User: The target is a putative GNAT family N-acyltransferase from Sinobacterium.

Target sequence: MTTLNSSKIKVQPVNWFNYQKELTEIRTKVFIEEQSCPPDEEWDEYDRSSKHFIAYQDDIVLGCGRLMESGQIGRMAVYKHARGLGVGGAILATIVKYCAANNIENVMLNAQTHAIGFYQRYGFEATGDTFMEAGIPHQKMTLSN

Starting minibinder: MSGREEVERIAREVMREFEDEYEIELVSIGRKGGLLFIALKARNRRTGREQIIVYMLHNVDDMSWEEIAEKLEAAREDFRRELREKLEELR

Modelled complex:
Amino acid sequence: MTTLNSSKIKVQPVNWFNYQKELTEIRTKVFIEEQSCPPDEEWDEYDRSSKHFIAYQDDIVLGCGRLMESGQIGRMAVYKHARGLGVGGAILATIVKYCAANNIENVMLNAQTHAIGFYQRYGFEATGDTFMEAGIPHQKMTLSN
Amino acid sequence: MSGREEVERIAREVMREFEDEYEIELVSIGRKGGLLFIALKARNRRTGREQIIVYMLHNVDDMSWEEIAEKLEAAREDFRRELREKLEELR
Repeated sequence: MTTLNSSKIKVQPVNWFNYQKELTEIRTKVFIEEQSCPPDEEWDEYDRSSKHFIAYQDDIVLGCGRLMESGQIGRMAVYKHARGLGVGGAILATIVKYCAANNIENVMLNAQTHAIGFYQRYGFEATGDTFMEAGIPHQKMTLSN
Repeated sequence: MSGREEVERIAREVMREFEDEYEIELVSIGRKGGLLFIALKARNRRTGREQIIVYMLHNVDDMSWEEIAEKLEAAREDFRRELREKLEELR
């Protein structure tokens, strides 16, 4: 049965220069304003060279993610009102497919410890010890071949 | 006055426009990754609600601080409008 809200979450790979306003708005709202990340720690020099991903539903922006040239995934953010709808999974699945299509190896991320289970469902395995970053416990996770 | 000091002066001038209703502290001014960011901590004096507010200019990679100050001055109305909108969330 088709519902009126059956439109899929669409995830679009984007370049920083073309979408930096949208990307900075999402990350400011989620990381700085909601999670209290110090403003000078959120932005870095890697944004300009990274591939970014924006999730939409019916042309409404829902969240974003970042893939550095190194294969490091980060800056995974979903607006509060869009959580619990599979947005983070759609972004992550798209990034993983992108990496496979572009022969990007050594895909990894530093997960907040409360999110480890989420990344495990997408083939990531935790490695090493827990560490603190911006006052939040994290653990490195790598994508299994 | 250096361009960096001029950026701070402009930010403080805009902040003062709202000081009757809000207590606003300048937390930081920085540039990273082609962004200028101006971070403020604002508290509504009446409700006590507070939040970090960030105003940003994009595409400042190759600019001197003096050029950034000129760009910020040209964007003063945009800065004022954005600050007003975010402060209203604290009502």

All structures and binding outcomes here are computational estimates, not measurements.

The first trial is Gly33Lys, at a binder loop glycine that only grazes target Trp16, Asp44 and Arg48. What happens?

Expert: Predicted binding is weaker, so the starting design remains the parent sequence. The model cannot place the variant reliably, but a long, positive side chain may fit poorly near target Arg48.

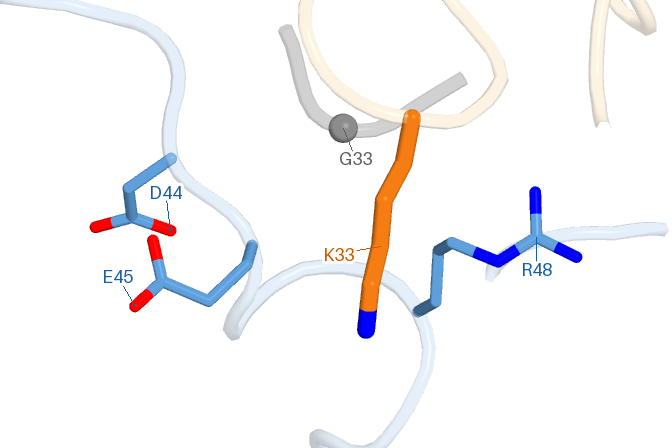
Gly33Lys is overlaid on the parent pose near target Asp44, Glu45 and Arg48, with the old residue gray, the new orange and the target's blue. The close-ups each come from a single predicted structure, whose polar contacts are dashed; some don't hold up in repeat predictions, and the text doesn't count them.

User: Binder Glu89, in helix 2, forms a salt bridge with target Lys29. What does Glu89Phe do?

Expert: Predicted affinity is about the same, and Glu89 stays. The phenylalanine makes no lasting target contact, which suggests the salt bridge is dispensable.

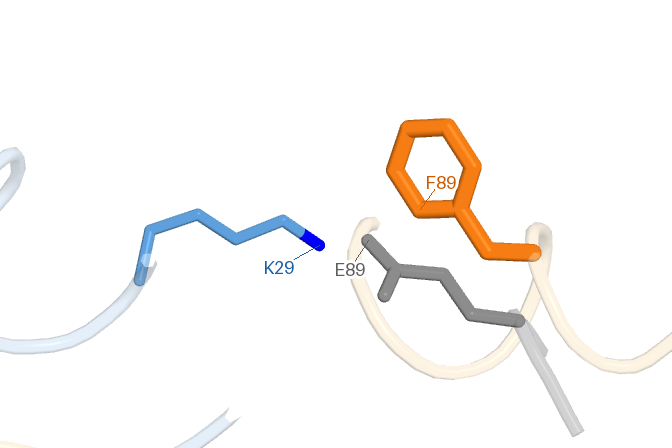
Glu89Phe is shown with target Lys29.

User: Next is Leu35Lys, in strand 2, where the leucine rests against target Trp16, Thr24 and Trp43.

Expert: The modelled interaction gets much weaker, with no dependable pose, and the mutation is dropped. A charge is probably costly to bury between those tryptophans.

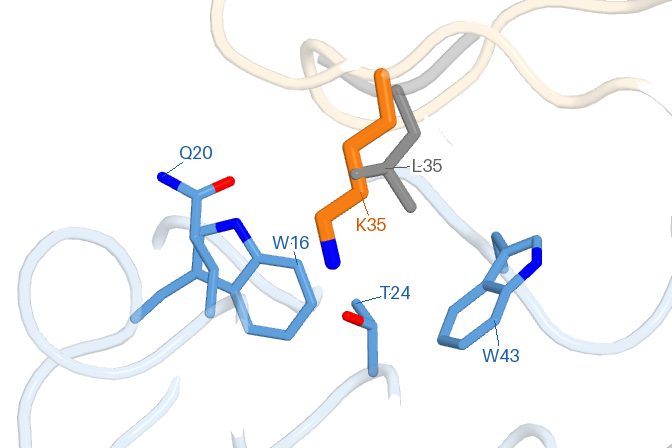
Leu35Lys is overlaid on the parent pose beside target Trp16, Gln20, Thr24 and Trp43.

User: What about Leu35Tyr/Phe37Gln? It changes that leucine and its strand neighbor Phe37, which lies against target Pro39, Asp40 and Trp43.

Expert: This variant is far less likely to bind, by the model, and is set aside. Its placement is uncertain. Tyrosine may crowd the site and glutamine gives up aromatic packing, but their effects cannot be separated.

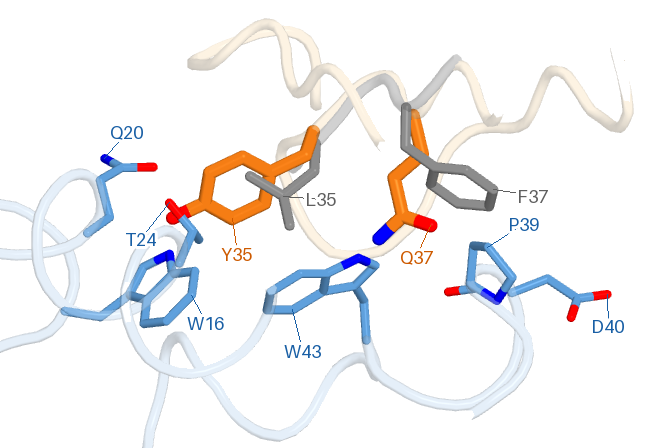
Leu35Tyr/Phe37Gln is overlaid on the parent pose with target Trp16, Gln20, Thr24, Pro39, Asp40 and Trp43.

User: And Leu35Asn alone, replacing the leucine beside the target tryptophans?

Expert: Predicted affinity is much lower, and no clear pose emerges. Asparagine is near leucine in size, so polarity is the likely problem. Leu35 stays.

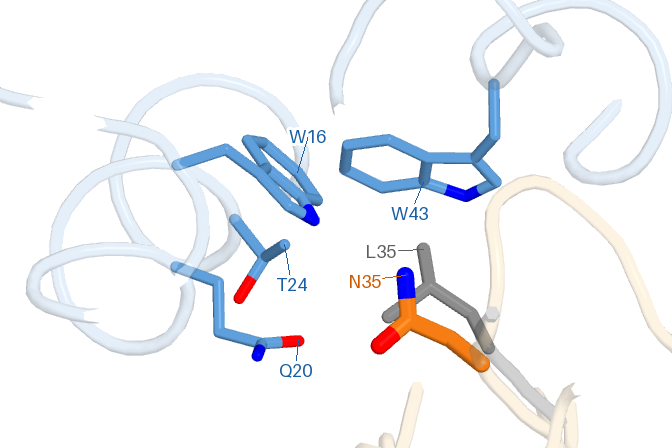
Leu35Asn appears with target Trp16, Gln20, Thr24 and Trp43.

User: Asp61, in a binder loop, makes a salt bridge to target Arg48. How does Asp61Glu fare?

Expert: Predicted binding is essentially unchanged, so the parent sequence keeps Asp61. Glutamate forms the same bridge, which apparently tolerates the extra length.

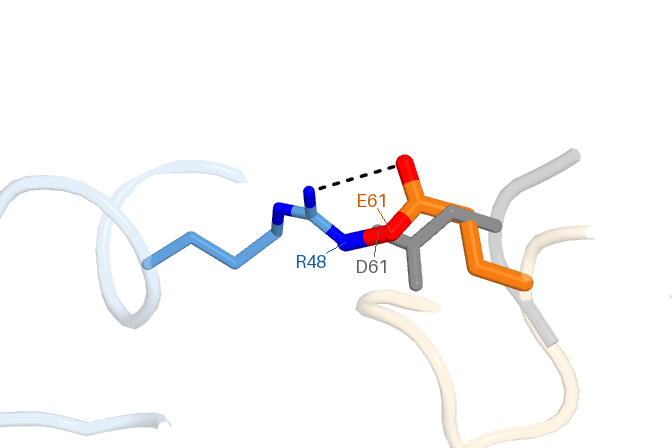
Asp61Glu is shown with target Arg48.

User: Next comes Lys32Phe/Ala39Pro. Binder Lys32, in strand 1, hydrogen-bonds to the backbone of target Asp40 and leans on target Trp43. Binder Ala39, in strand 2, touches the target's Pro39.

Expert: The modelled interaction gets weaker, and neither mutation is kept. There is no trustworthy pose to inspect. Phenylalanine cannot make lysine's hydrogen bond, and proline may distort the strand, so either could be responsible.

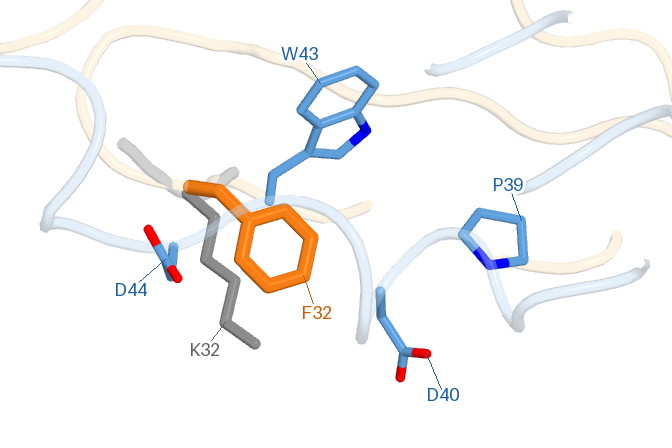
Lys32Phe is overlaid on the parent pose near target Pro39, Asp40, Trp43 and Asp44.

User: What of Leu35Asp/His58Phe? Besides the tryptophan-facing leucine, it replaces His58 in strand 3, which contacts target Gln20 and hydrogen-bonds to target Thr24.

Expert: Predicted affinity is lower, with no settled pose, and the pair is discarded. A charge at binder position 35 is a plausible cause given the earlier trials, though this one cannot isolate it.

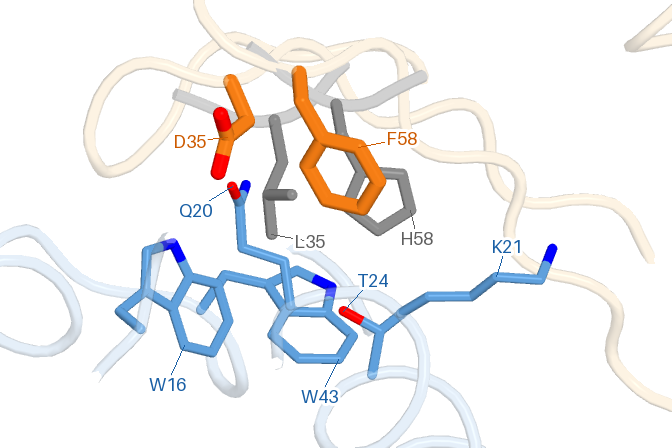
Leu35Asp/His58Phe appears with target Trp16, Gln20, Lys21, Thr24 and Trp43.

User: Then His58Phe by itself, replacing that histidine next to target Gln20 and Thr24?

Expert: Predicted binding is much stronger, and this becomes the parent sequence. Phe58 lies against target Gln20 and Lys21. A larger, nonpolar ring probably covers the carbon portions of those helical side chains well enough to outweigh the lost hydrogen bond. This also points to Asp35 as the previous trial's liability.

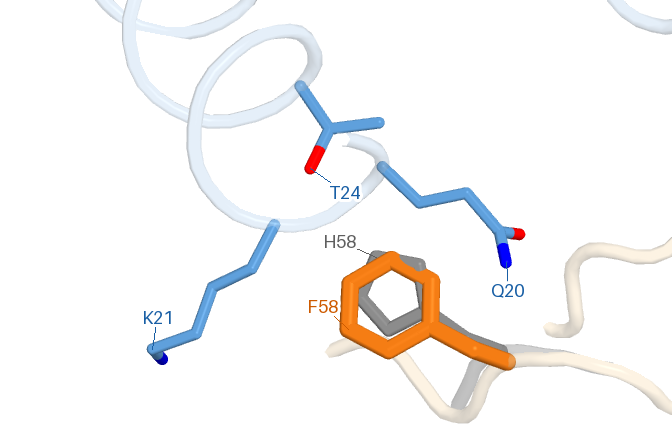
His58Phe is shown with target Gln20, Lys21 and Thr24.

User: Binder Gln51, in strand 3, hardly reaches target Glu33. What does Gln51Arg do?

Expert: It gives higher predicted affinity and joins Phe58 in the parent sequence. Arg51 forms a salt bridge with target Glu33. It also sits near the positive target Lys29, but the attraction seems to outweigh that repulsion.

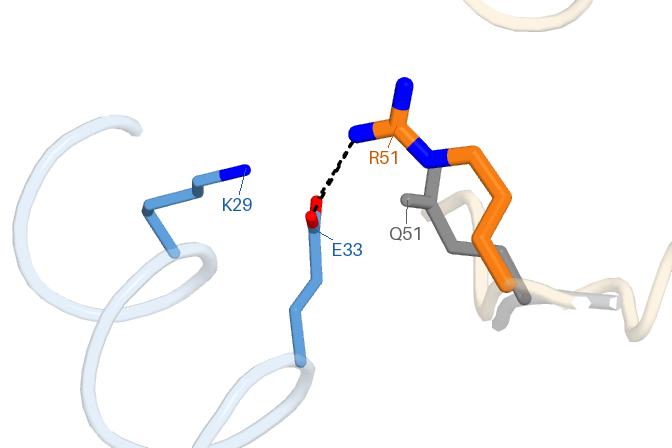
Gln51Arg appears with target Lys29 and Glu33.

User: How about Ala39Met/Asn59Gln? The alanine touches target Pro39, and the asparagine, in a loop, hydrogen-bonds to target Gln20.

Expert: The modelled interaction gets far weaker, so both are dropped. Met39 contacts target Ile32 and Pro39, while Gln59 loses the hydrogen bond and only brushes target Phe17 and Gln20. Binder Lys32 and Ile52 gain packing against target Asp40 and Glu33, respectively, but binder Val54 loses target Ile32. The missing bond or crowding by methionine could explain the decline.

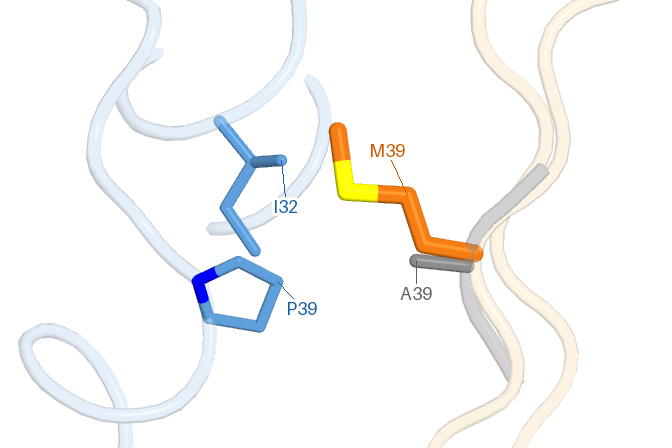
Ala39Met is shown with target Ile32 and Pro39.

User: And Asn59His, changing only the asparagine that bonds to target Gln20?

Expert: Predicted affinity holds roughly level, and Asn59 stays. His59 rests on target Phe17 and hydrogen-bonds to its backbone, while its own backbone bonds to target Gln20. Elsewhere, binder Ser28 bonds to target Asp40, the binder's Gly33 backbone bonds to target Trp16, and binder Leu35 meets target Gln20. The contacts do not explain why these additions bring no gain.

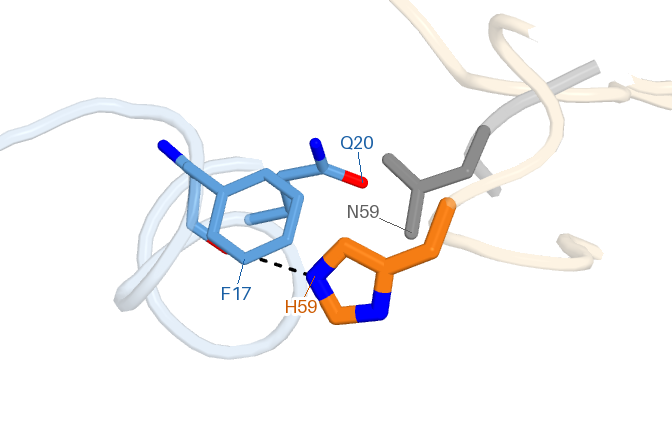
Asn59His appears with target Phe17 and Gln20.

User: What does Leu35Asn do in the current parent sequence, where the leucine contacts target Trp16 and Trp43?

Expert: Predicted binding is again much weaker, and leucine is retained. Asn35 hydrogen-bonds to target Gln20, binder Asn59 gains contact with target Phe17, and binder Lys32 loses target Asp44. The new polar bond appears to be a poor trade for nonpolar packing against the tryptophans.

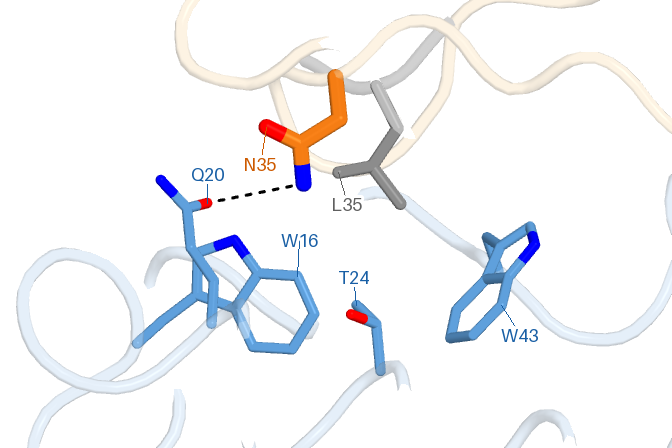
Leu35Asn is shown with target Trp16, Gln20, Thr24 and Trp43.

User: Next is Arg51Leu, at the arginine that pairs with target Glu33 near target Lys29.

Expert: By the model, the variant is less likely to bind, so Arg51 stays. Leucine scarcely touches target Glu33. A salt bridge appears between binder Glu82 and target Lys21, but seemingly does not make up for the one lost.

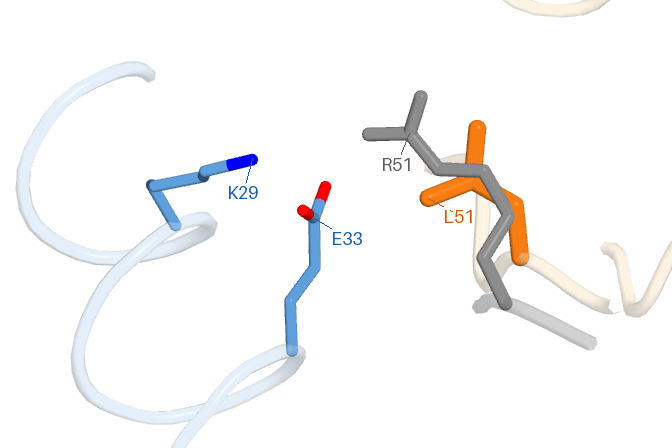
Arg51Leu appears with target Lys29 and Glu33.

User: What about Ile52Gly/Asp61Gln? Binder Ile52, in strand 3, skims target Ile32 and Glu33, while binder Asp61 packs against target Arg48 and pairs with its charge.

Expert: Predicted affinity is far lower, and neither is carried forward. Gly52 just grazes target Glu33, and Gln61 leaves target Arg48 for a faint contact with target Phe17. The binder's Gly33 backbone bonds to that arginine instead, and binder Ala39 loses target Pro39. Both the lost salt bridge and a strand loosened by glycine may contribute.

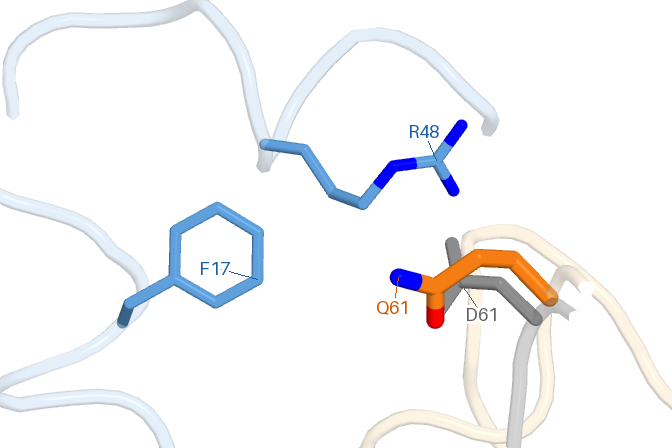
Asp61Gln is shown with target Phe17 and Arg48.

User: Met56Ile/Phe58Met alters strand 3, where the methionine contacts target Thr24 and Trp43, and the phenylalanine target Gln20 and Lys21. What follows?

Expert: The modelled interaction gets weaker, leaving the parent sequence as it is. Both new residues keep the same partners, so the contacts alone do not explain it. Losing the flat ring or adding a branched side chain may worsen the fit.

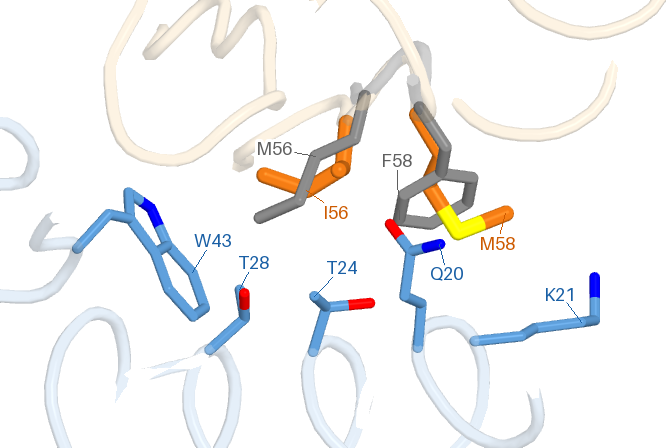
Met56Ile/Phe58Met appears with target Gln20, Lys21, Thr24, Thr28 and Trp43.

User: And Asn59Leu/Asp61Glu, at the loop residues that engage target Gln20 and Arg48?

Expert: Predicted binding is much weaker, without a reliable pose, and the pair is rejected. Asp61Glu makes little difference in the starting design, so suspicion falls on Leu59, whose side chain cannot hydrogen-bond. That mutation is not tested alone, however.

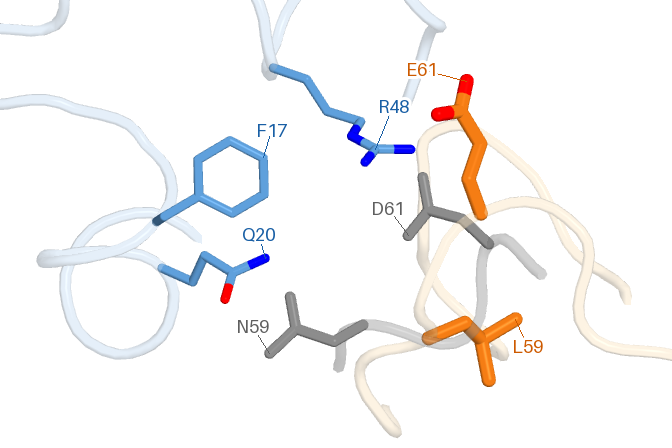
Asn59Leu/Asp61Glu is overlaid on the parent pose near target Phe17, Gln20 and Arg48.

User: How does Phe37Trp/Met56Tyr fare? The phenylalanine lies against target Pro39, Asp40 and Trp43, and the methionine against target Thr24 and Trp43.

Expert: Predicted affinity is higher, and both enter the parent sequence. Each keeps its predecessor's partners, and Tyr56 adds hydrogen bonds to target Thr28 and Trp43. Binder Ala39 and Val54 lose touch with target Pro39 and Ile32, respectively. Broader rings and the tyrosine hydroxyl plausibly improve the fit around target Trp43, though neither mutation can be credited alone.

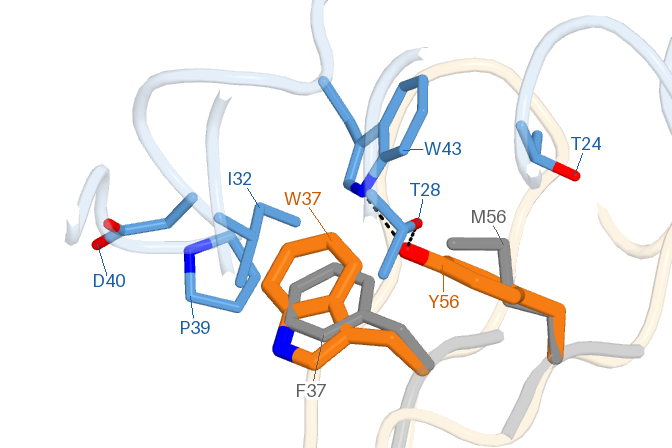
Phe37Trp/Met56Tyr is shown with target Thr24, Thr28, Ile32, Pro39, Asp40 and Trp43.

User: What does Leu35Pro do, with the leucine now against target Trp16, Thr24 and Trp43?

Expert: The model makes it less likely to bind, and Leu35 stays. Proline only brushes target Trp16. The binder's Gly33 backbone gains a bond to target Arg48, and binder Arg51 is no longer close to target Lys29. Proline is probably too short to fill leucine's place and may disturb the strand.

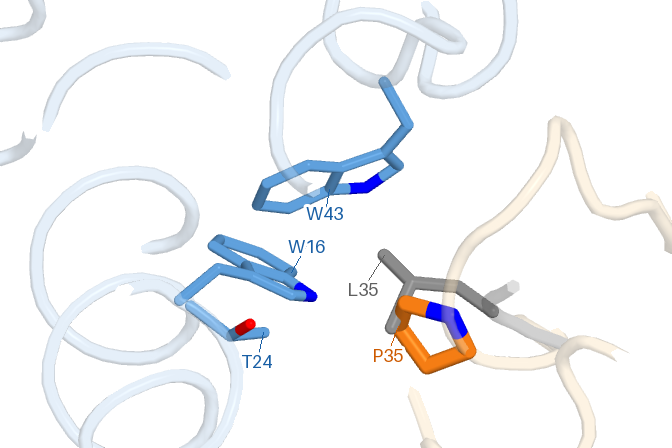
Leu35Pro appears with target Trp16, Thr24 and Trp43.

User: Which design is best overall, and what does this target want from a binder?

Expert: The best carries Phe37Trp/Gln51Arg/Met56Tyr/His58Phe, with a confidently modelled interface and much stronger predicted binding than the start.

Final sequence: MSGREEVERIAREVMREFEDEYEIELVSIGRKGGLLWIALKARNRRTGRERIIVYYLFNVDDMSWEEIAEKLEAAREDFRRELREKLEELR

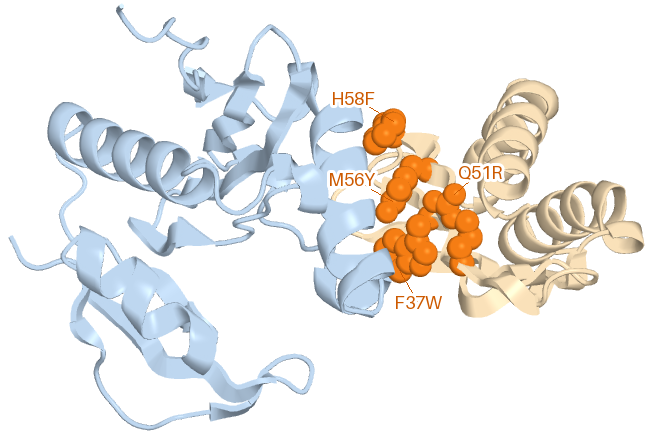
The whole final complex shows the target in pale blue and the binder in pale orange, with side chains that differ from the start as orange spheres.

The predictions favor a nonpolar and aromatic face on the binder's strands. Position 35 suits leucine, against target Trp16, Thr24 and Trp43. Position 58 suits phenylalanine, which gives the clearest gain and ends up covering target Gln20, Lys21 and Thr24. Tryptophan at 37 and tyrosine at 56 are favored as a pair around target Trp43, with the tyrosine also bonding to target Thr28.

Around that face, they favor matched polar partners: arginine at binder position 51 for target Glu33 and, less certainly, an acid at 61 for target Arg48, asparagine or histidine at 59 for target Gln20, and lysine at 32 for the backbone of target Asp40.

They disfavor charged or polar residues or proline at binder position 35, lysine at 33 and leucine at 51. Proline at 39, glycine at 52, and glutamine or leucine at 59 also look risky, although each appears only alongside another mutation.